The target was the aldose 1-epimerase family protein YeaD, from Enterobacterales.

Target sequence: MINKIFALPVNETISPVISRRQLDDLELIVIDHPQVKASVALQGAHLLSWKPAGEEEVLWLSNNTPFKQGVALRGGVPICWPWFGPSAQQGLPSHGFARNLPWTLEGHDEDDSGVMLTFALQHSAETMKLWPHEFTLYARFKLGKTCEIELEAHGEFETTSALHSYSTSAISRR

Starting minibinder: QVDVQARNDYGTSILILKTKKSYTFRLRLRLRADGTPQSFRVRRDGNEVEVRFDDDDDDDDTYVYVRFD

Co-folded model of the target and the binder:
Amino acid sequence: MINKIFALPVNETISPVISRRQLDDLELIVIDHPQVKASVALQGAHLLSWKPAGEEEVLWLSNNTPFKQGVALRGGVPICWPWFGPSAQQGLPSHGFARNLPWTLEGHDEDDSGVMLTFALQHSAETMKLWPHEFTLYARFKLGKTCEIELEAHGEFETTSALHSYSTSAISRR
Amino acid sequence: QVDVQARNDYGTSILILKTKKSYTFRLRLRLRADGTPQSFRVRRDGNEVEVRFDDDDDDDDTYVYVRFD
């Protein structure tokens, strides 16, 4: 999967080490930095791959996961928000809606150690129909020899949030 | 009230934060290159908790529970 992502045509150069690409329905932010290769789908601000230089790919991603709008990706690090597990209401997705919607890339930066990305998701008419609460989310990734993932939430509500990482070494040891 | 649960199961990590009241929070997970969690941090309203995972805590099922107001 990671080799397929890095072979995709570049649709936009954001910086010398950050590009925007497309796989089927989904837009991807692709990082090719001397210290790290990585990729994040705009849908869900979903970290798909993280490969530090000199290491094997750390994250597991299903080879059969569809890159289709509104279909949650299988593997990587999904952001589950504003609930975890089955919804109390019939017809709503499991693990919230944040991973099923495209976020916006609001910022990026880079240094000798790696790349930093900031994604945002804000309430909309669509989210208000699913969950009638105003909110702002930020997802920040600091990617290099280590991986930091930060979810920041703003609003007046009760939530359950989850970050769930899938590792290639953990999967193989099972 | 904020409940935080962290679980490490053979390098598959899940960090769950459950909130009962309105507020702003930041939830940070840091991973090692082998995919295991190095630490997590929760920050809310100027309060902060950080938990670090040592290499000698490599039990198959590691659970951490944190509750704060």
């Amino acid at each position: 999967m990671i080799n397929k992502i890095f072979a995709l045509p570049v649709n936009e150069t954001i910086s010398p080490v950050i590009s925007r690409r497309q796989l089927d329905d989904l837009e991807l932010i692709v990082i090719d930095h001397p210290q790290v290769k990585a990729s994040v789908a705009l849908q869900g601000a979903h970290l798909l791959s993280w490969k530090p230089a000199g290491e094997e790919e750390v994250l597991w991603l299903s080879n059969n996961t569809p890159f289709k709008q509104g279909v949650a990706l299988r593997g990587g690090v999904p952001i589950c928000w504003p609930w975890f597990g089955p919804s109390a209401q019939q017809g709503l997705p499991s693990h919230g809606f944040a991973r099923n919607l495209p976020w916006t890339l609001e910022g990026h930066d880079e240094d000798d150690s790696g790349v930093m990305l900031t994604f945002a998701l804000q309430h909309s008419a669509e989210t208000m129909k699913l969950w009638p609460h105003e909110f702002t989310l930020y997802a920040r990734f600091k990617l290099g020899k280590t991986c930091e993932i930060e979810l920041e939430a703003h609003g007046e509500f009760e939530t359950t949030s989850a970050l769930h990482s899938y590792s290639t070494s953990a999967i193989s040891r099972r | 009230q904020v409940d935080v649960q962290a679980r490490n199961d053979y390098g598959t990590s899940i960090l769950i934060l459950k909130t009962k009241k309105s507020y702003t929070f930041r939830l940070r997970l840091r991973l090692r290159a082998d995919g295991t969690p190095q630490s997590f941090r929760v920050r809310r309203d100027g309060n902060e908790v950080e938990v670090r995972f040592d290499d000698d805590d490599d039990d198959d099922d590691t659970y951490v529970y944190v509750r704060f107001d």

All structures and binding effects here are model predictions, and experiments might show otherwise.

The first mutant combined T19H, R26K and L27R. Binder T19 had hydrogen-bonded to target T159, R26 had formed a salt bridge with target E152, and L27 had paired with the backbone of target L151 while resting on L163. Predicted affinity fell sharply. No reliable pose emerged, perhaps because arginine brought a charge into a hydrophobic contact.

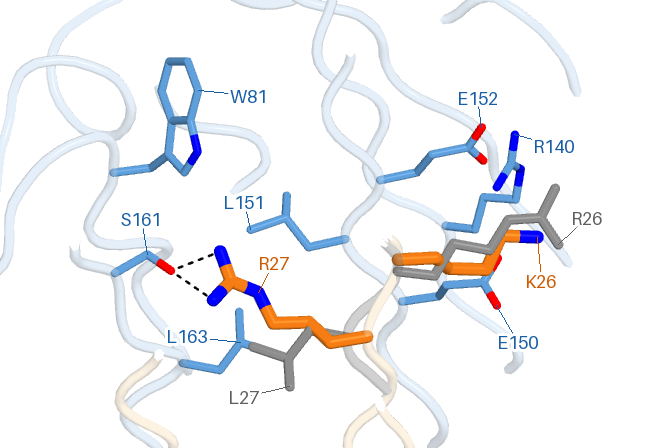
L27R and R26K near target R140, E152, L151 and L163, with old side chains gray, new ones orange and target residues blue. Only one of the repeated predictions is pictured each time, with dashes for its possible hydrogen bonds; the description keeps to bonds found in a majority of the models.

S13V changed a residue in the binder's second strand that paired with the backbone of target S165. Predicted binding was improved, and this became the parent sequence. V13 added a backbone hydrogen bond to S165, and binder G11 reached target S167, although binder T12 left target H164. Valine's preference for strands probably steadied this stretch.

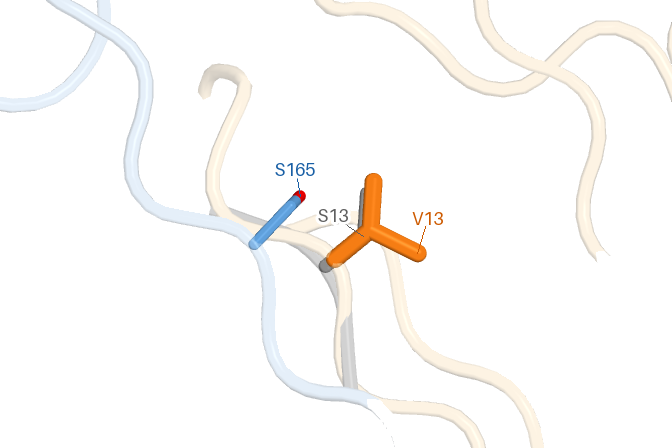
S13V beside target S165.

V13L put leucine at that position, whose backbone bonded to target S165. The mutant ranked worse. Those bonds survived, but binder R26 lost its packing against target E150. Leucine's greater bulk or weaker strand preference may have mattered.

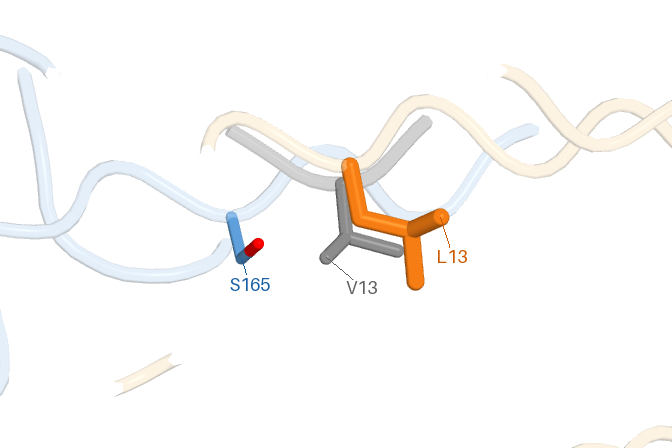
V13L beside target S165.

V13I tried isoleucine opposite the same target residue, S165. The calculation disfavored it, so valine stayed. Unchanged contacts offered no explanation. Since isoleucine also suits strands, the position may need a side chain that is both branched near the backbone and small.

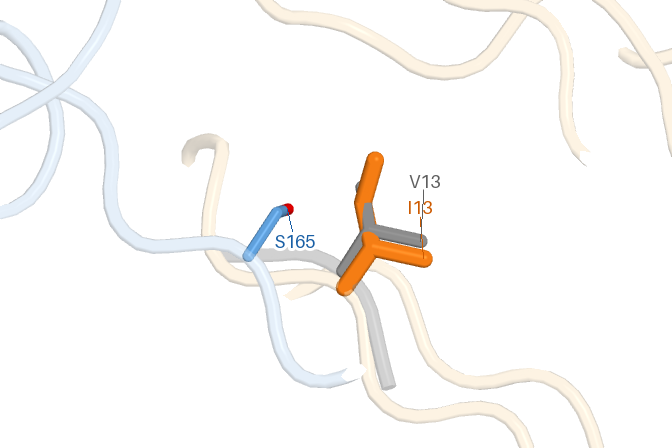
V13I beside target S165.

Q38T, in the binder's fourth strand, replaced a glutamine that only grazed target T146. Predicted binding was reduced. Threonine made no lasting contact with the target, though so faint a loss hardly explained the result.

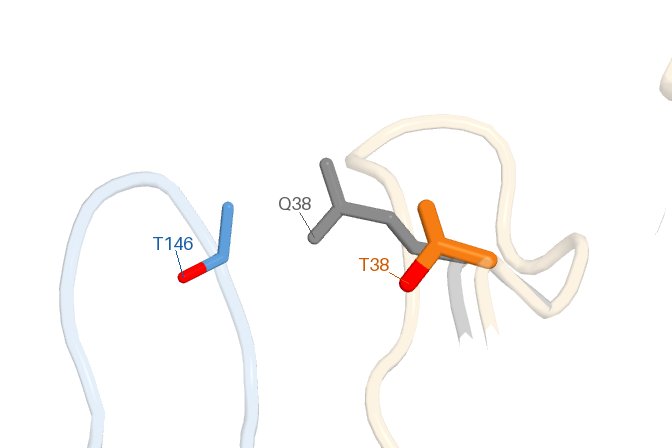
Q38T near target T146.

D9P, I16A and L17M came together. Binder D9 had brushed target A170, I16 had leaned on target F84, and L17 had paired with target S161. This mutant was predicted to destabilize the complex. A16 lost F84, M17 paired with target T159 instead, and binder G11 and V13 lost their hydrogen bonds, suggesting that the strand had slipped out of register.

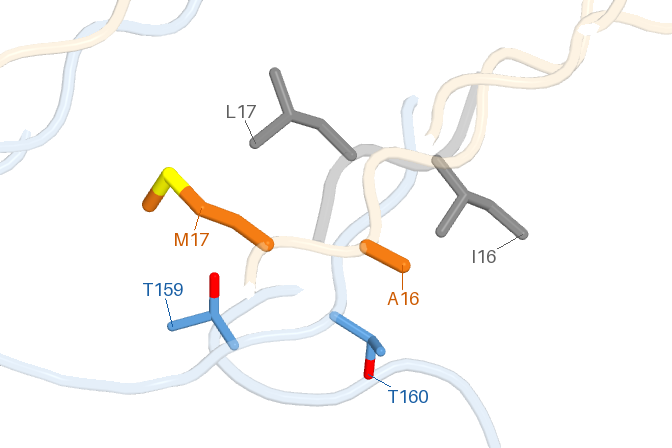
I16A and L17M near target T159 and T160, with the earlier binder overlaid on the new pose.

Next came G11F, L29Y and D34S. Binder loop residues G11 and D34 had made backbone hydrogen bonds to target S167 and S169, while L29 had paired with target I149 and packed against L163. The mutant ranked far worse. It could not be placed with confidence; tyrosine may have crowded the space near L163, or the loop may have needed glycine's flexibility.

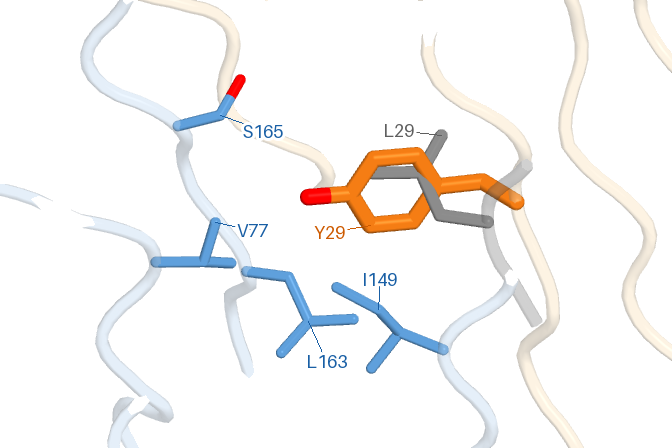
L29Y among target V77, I149, L163 and S165.

Another mutant carried I14L, F25Y and R28S. Binder I14 had touched target H164. In the third strand, F25 had rested on target L151 and A153, and R28 had contacted target E148 and E150. Predicted affinity rose, and all three edits entered the parent sequence. L14 now reached target F84 too, and Y25 hydrogen-bonded to target W81, T159 and S161. S28 still touched E150, while binder R41 took over the salt bridge to E148. The tyrosine hydroxyl plausibly satisfied nearby polar groups, but no edit was tested alone.

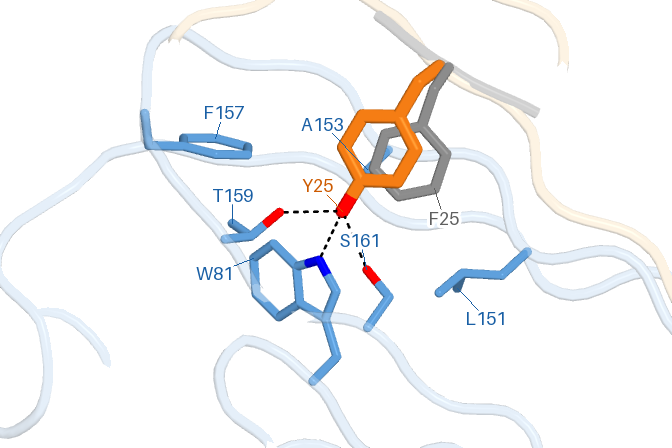
F25Y among target W81, L151, A153, T159 and S161.

L15N, Y23L and D34Q followed. Binder L15 had paired with target L163, Y23 had contacted target G155 and E156, and D34 had bonded to target S169. The calculation strongly disfavored the combination. L23 and Q34 kept their contacts, but N15 traded backbone pairing for a hydrogen bond from its side chain, and binder Y25 lost target S161. Asparagine, a poor strand former, may have frayed the pairing.

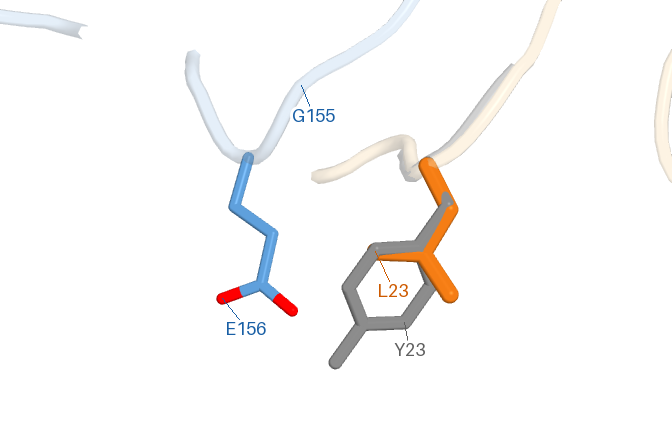
Y23L beside target G155 and E156.

L17A, Y23K and R30K changed binder residues that had, respectively, paired with target S161, lain against target G155 and E156, and touched target T146 while forming a salt bridge with E148. The mutant was predicted to stabilize the complex and became the parent sequence. A17 and K23 preserved their contacts, K30 packed on T146 and E148 without the salt bridge, and binder V13 lost its extra hydrogen bond. Lysine may have suited the acidic E156, but the contacts showed no clear gain.

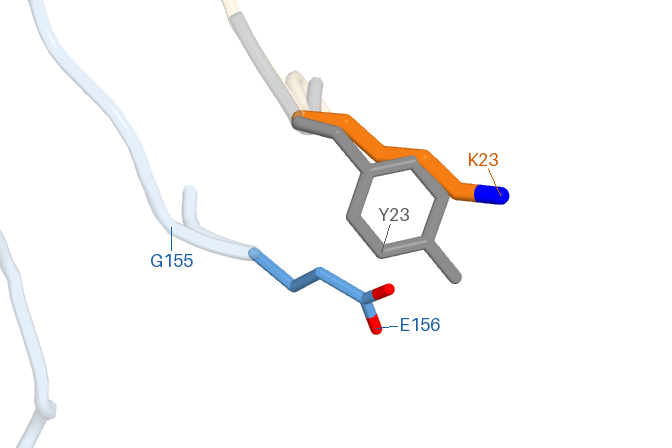
Y23K beside target G155 and E156.

L14D, L27W and A33I were then combined. Binder L14 had packed against target F84 and H164, L27 against target S161 and L163, and A33 against target E55. Predicted binding was greatly reduced. No dependable pose was found. Aspartate would be a poor partner for the phenyl ring of F84, and tryptophan may have been too large for its site.

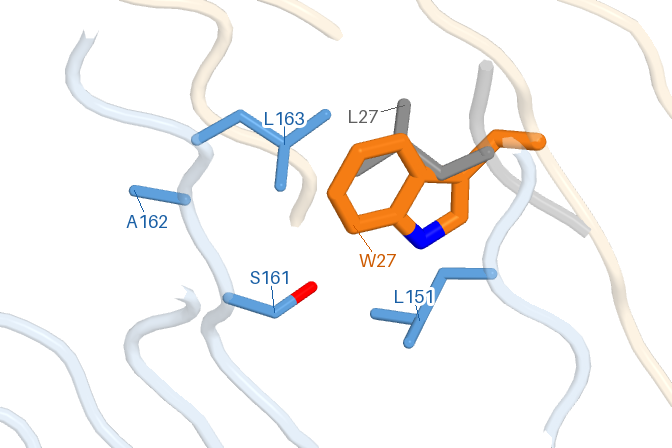
L27W among target L151, S161, A162 and L163.

L27M alone altered the binder leucine lying on target S161 and L163. Predicted binding was essentially unchanged, and the parent sequence kept leucine. Methionine preserved the contacts and also packed against target L151, suggesting room for a flexible hydrophobic side chain of similar size.

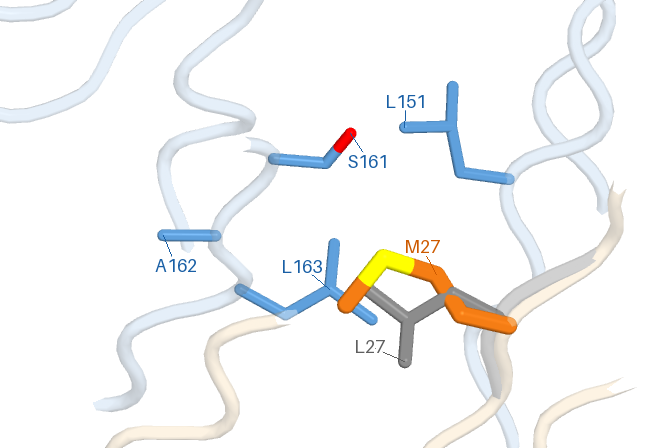
L27M among target L151, S161, A162 and L163.

In the mutant with Y10R, K30Y and R41F, the edits replaced a binder residue skimming target A170, a lysine on target T146 and E148, and an arginine salt-bridged to E148. Predicted affinity fell. Y30 hydrogen-bonded to E148, but F41 had no stable target contact. Removing two positive charges beside that glutamate probably outweighed the new hydrogen bonds, including those from binder K21 and S28.

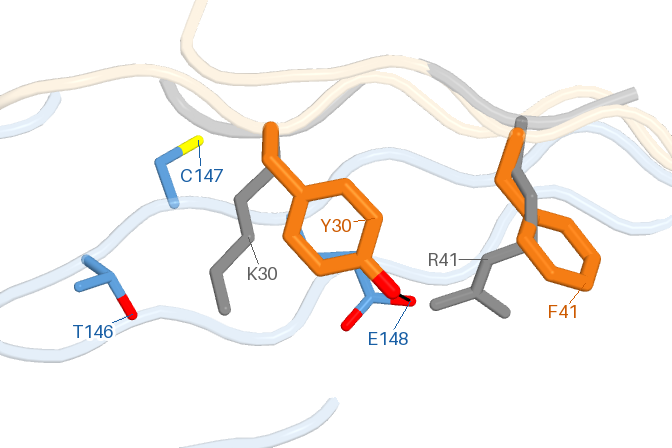
K30Y and R41F near target T146, C147 and E148.

I16R, K20M and L29A changed binder side chains resting on target F84, E158 and L163, respectively. The mutant ranked worse. R16 and M20 kept their neighbors, but A29 and binder L27 both lost L163, and binder Y25 lost target S161. Alanine likely left a gap in the hydrophobic packing, though the other edits may have contributed.

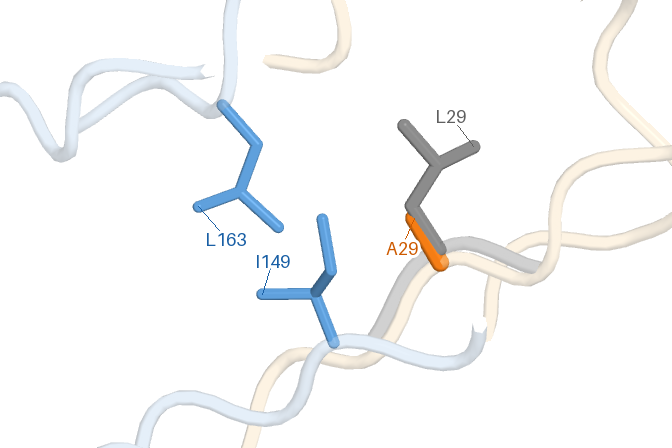
L29A near target I149 and L163.

D9E, L15E and L27T were tried together. Binder D9 had no persistent contact, L15 had paired with target L163, and L27 had packed against target S161 and L163. This was predicted to destabilize the complex severely. E15 paired with S161 instead, T27 kept only its backbone pairing, and binder G11 and Y25 lost hydrogen bonds. A shifted strand and thinner hydrophobic packing were plausible causes.

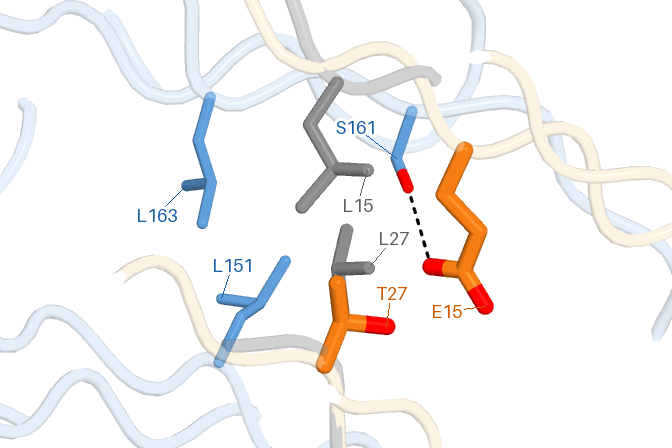
L27T and L15E near target L151, S161 and L163.

L14W, I16H and K23R replaced the two binder residues on target F84 and the lysine beside target E156. Predicted binding was reduced. R23 gained a salt bridge to E156 and H16 still touched F84, but W14 lost F84, while binder Y25 and L27 lost target S161 and L163, respectively. The bulkier rings may have disturbed the fit.

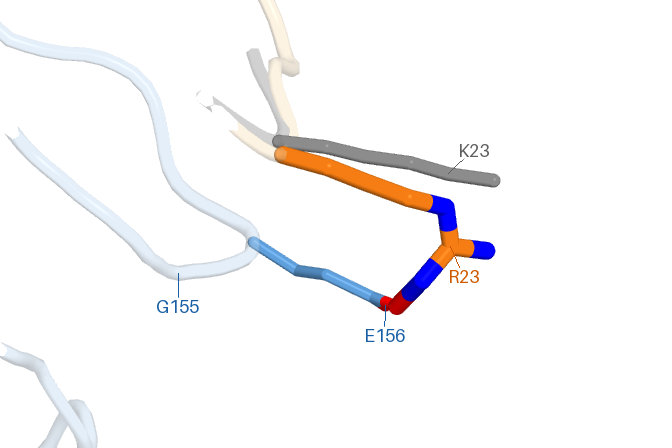
K23R beside target G155 and E156.

K21I changed a lysine at the end of the binder's second strand that had scarcely reached target F157 and E158. The calculation favored it, and it was kept. I21 paired with the backbone of F157 and packed against F157 and target T159, although binder Y25 lost its bonds to target W81 and T159, and K23 left target E156. A hydrophobic strand former apparently extended the pairing.

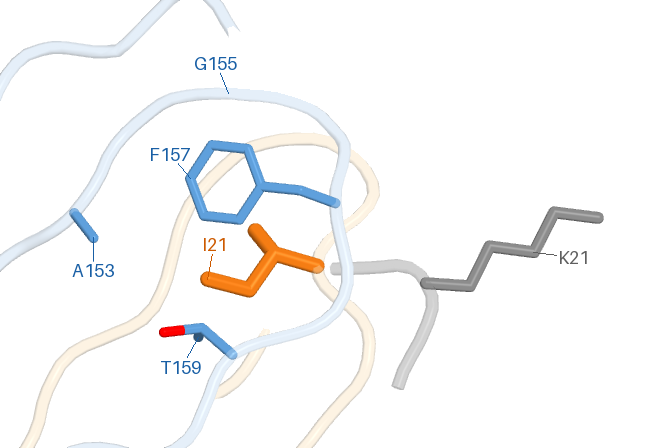
K21I near target A153, G155, F157 and T159, with the earlier binder overlaid on the new pose.

That mutant was the best overall and ranked far better than the start, with a confidently predicted interface. It carried S13V, I14L, L17A, K21I, Y23K, F25Y, R28S and R30K.

Final sequence: QVDVQARNDYGTVLLIAKTKISKTYRLSLKLRADGTPQSFRVRRDGNEVEVRFDDDDDDDDTYVYVRFD

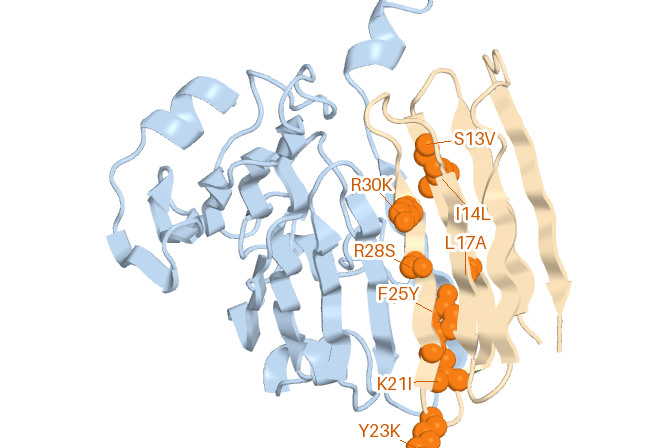
The final complex, with the target pale blue, the binder pale orange and side chains that differ from the start as orange spheres.

For this target, the predictions favored two binder strands held in register by backbone pairing: residues 13 to 21 along target S165 to F157, and residues 25 to 31 along target A153 to C147. The clearest preferences, from single edits, were valine at binder position 13, isoleucine at 21 against target F157, and leucine or methionine at 27 against target L163.

Combined edits gave more tentative support to aliphatic side chains at binder positions 14 and 16 near target F84, leucine at 15 and 29, tyrosine at 25, and positive charges at 30 and 41 near target E148. The calculations disfavored enlarging binder V13, along with mutants that put polar or charged residues at 15 or 27, large rings at 14, 27 or 29, or alanine at 16 or 29.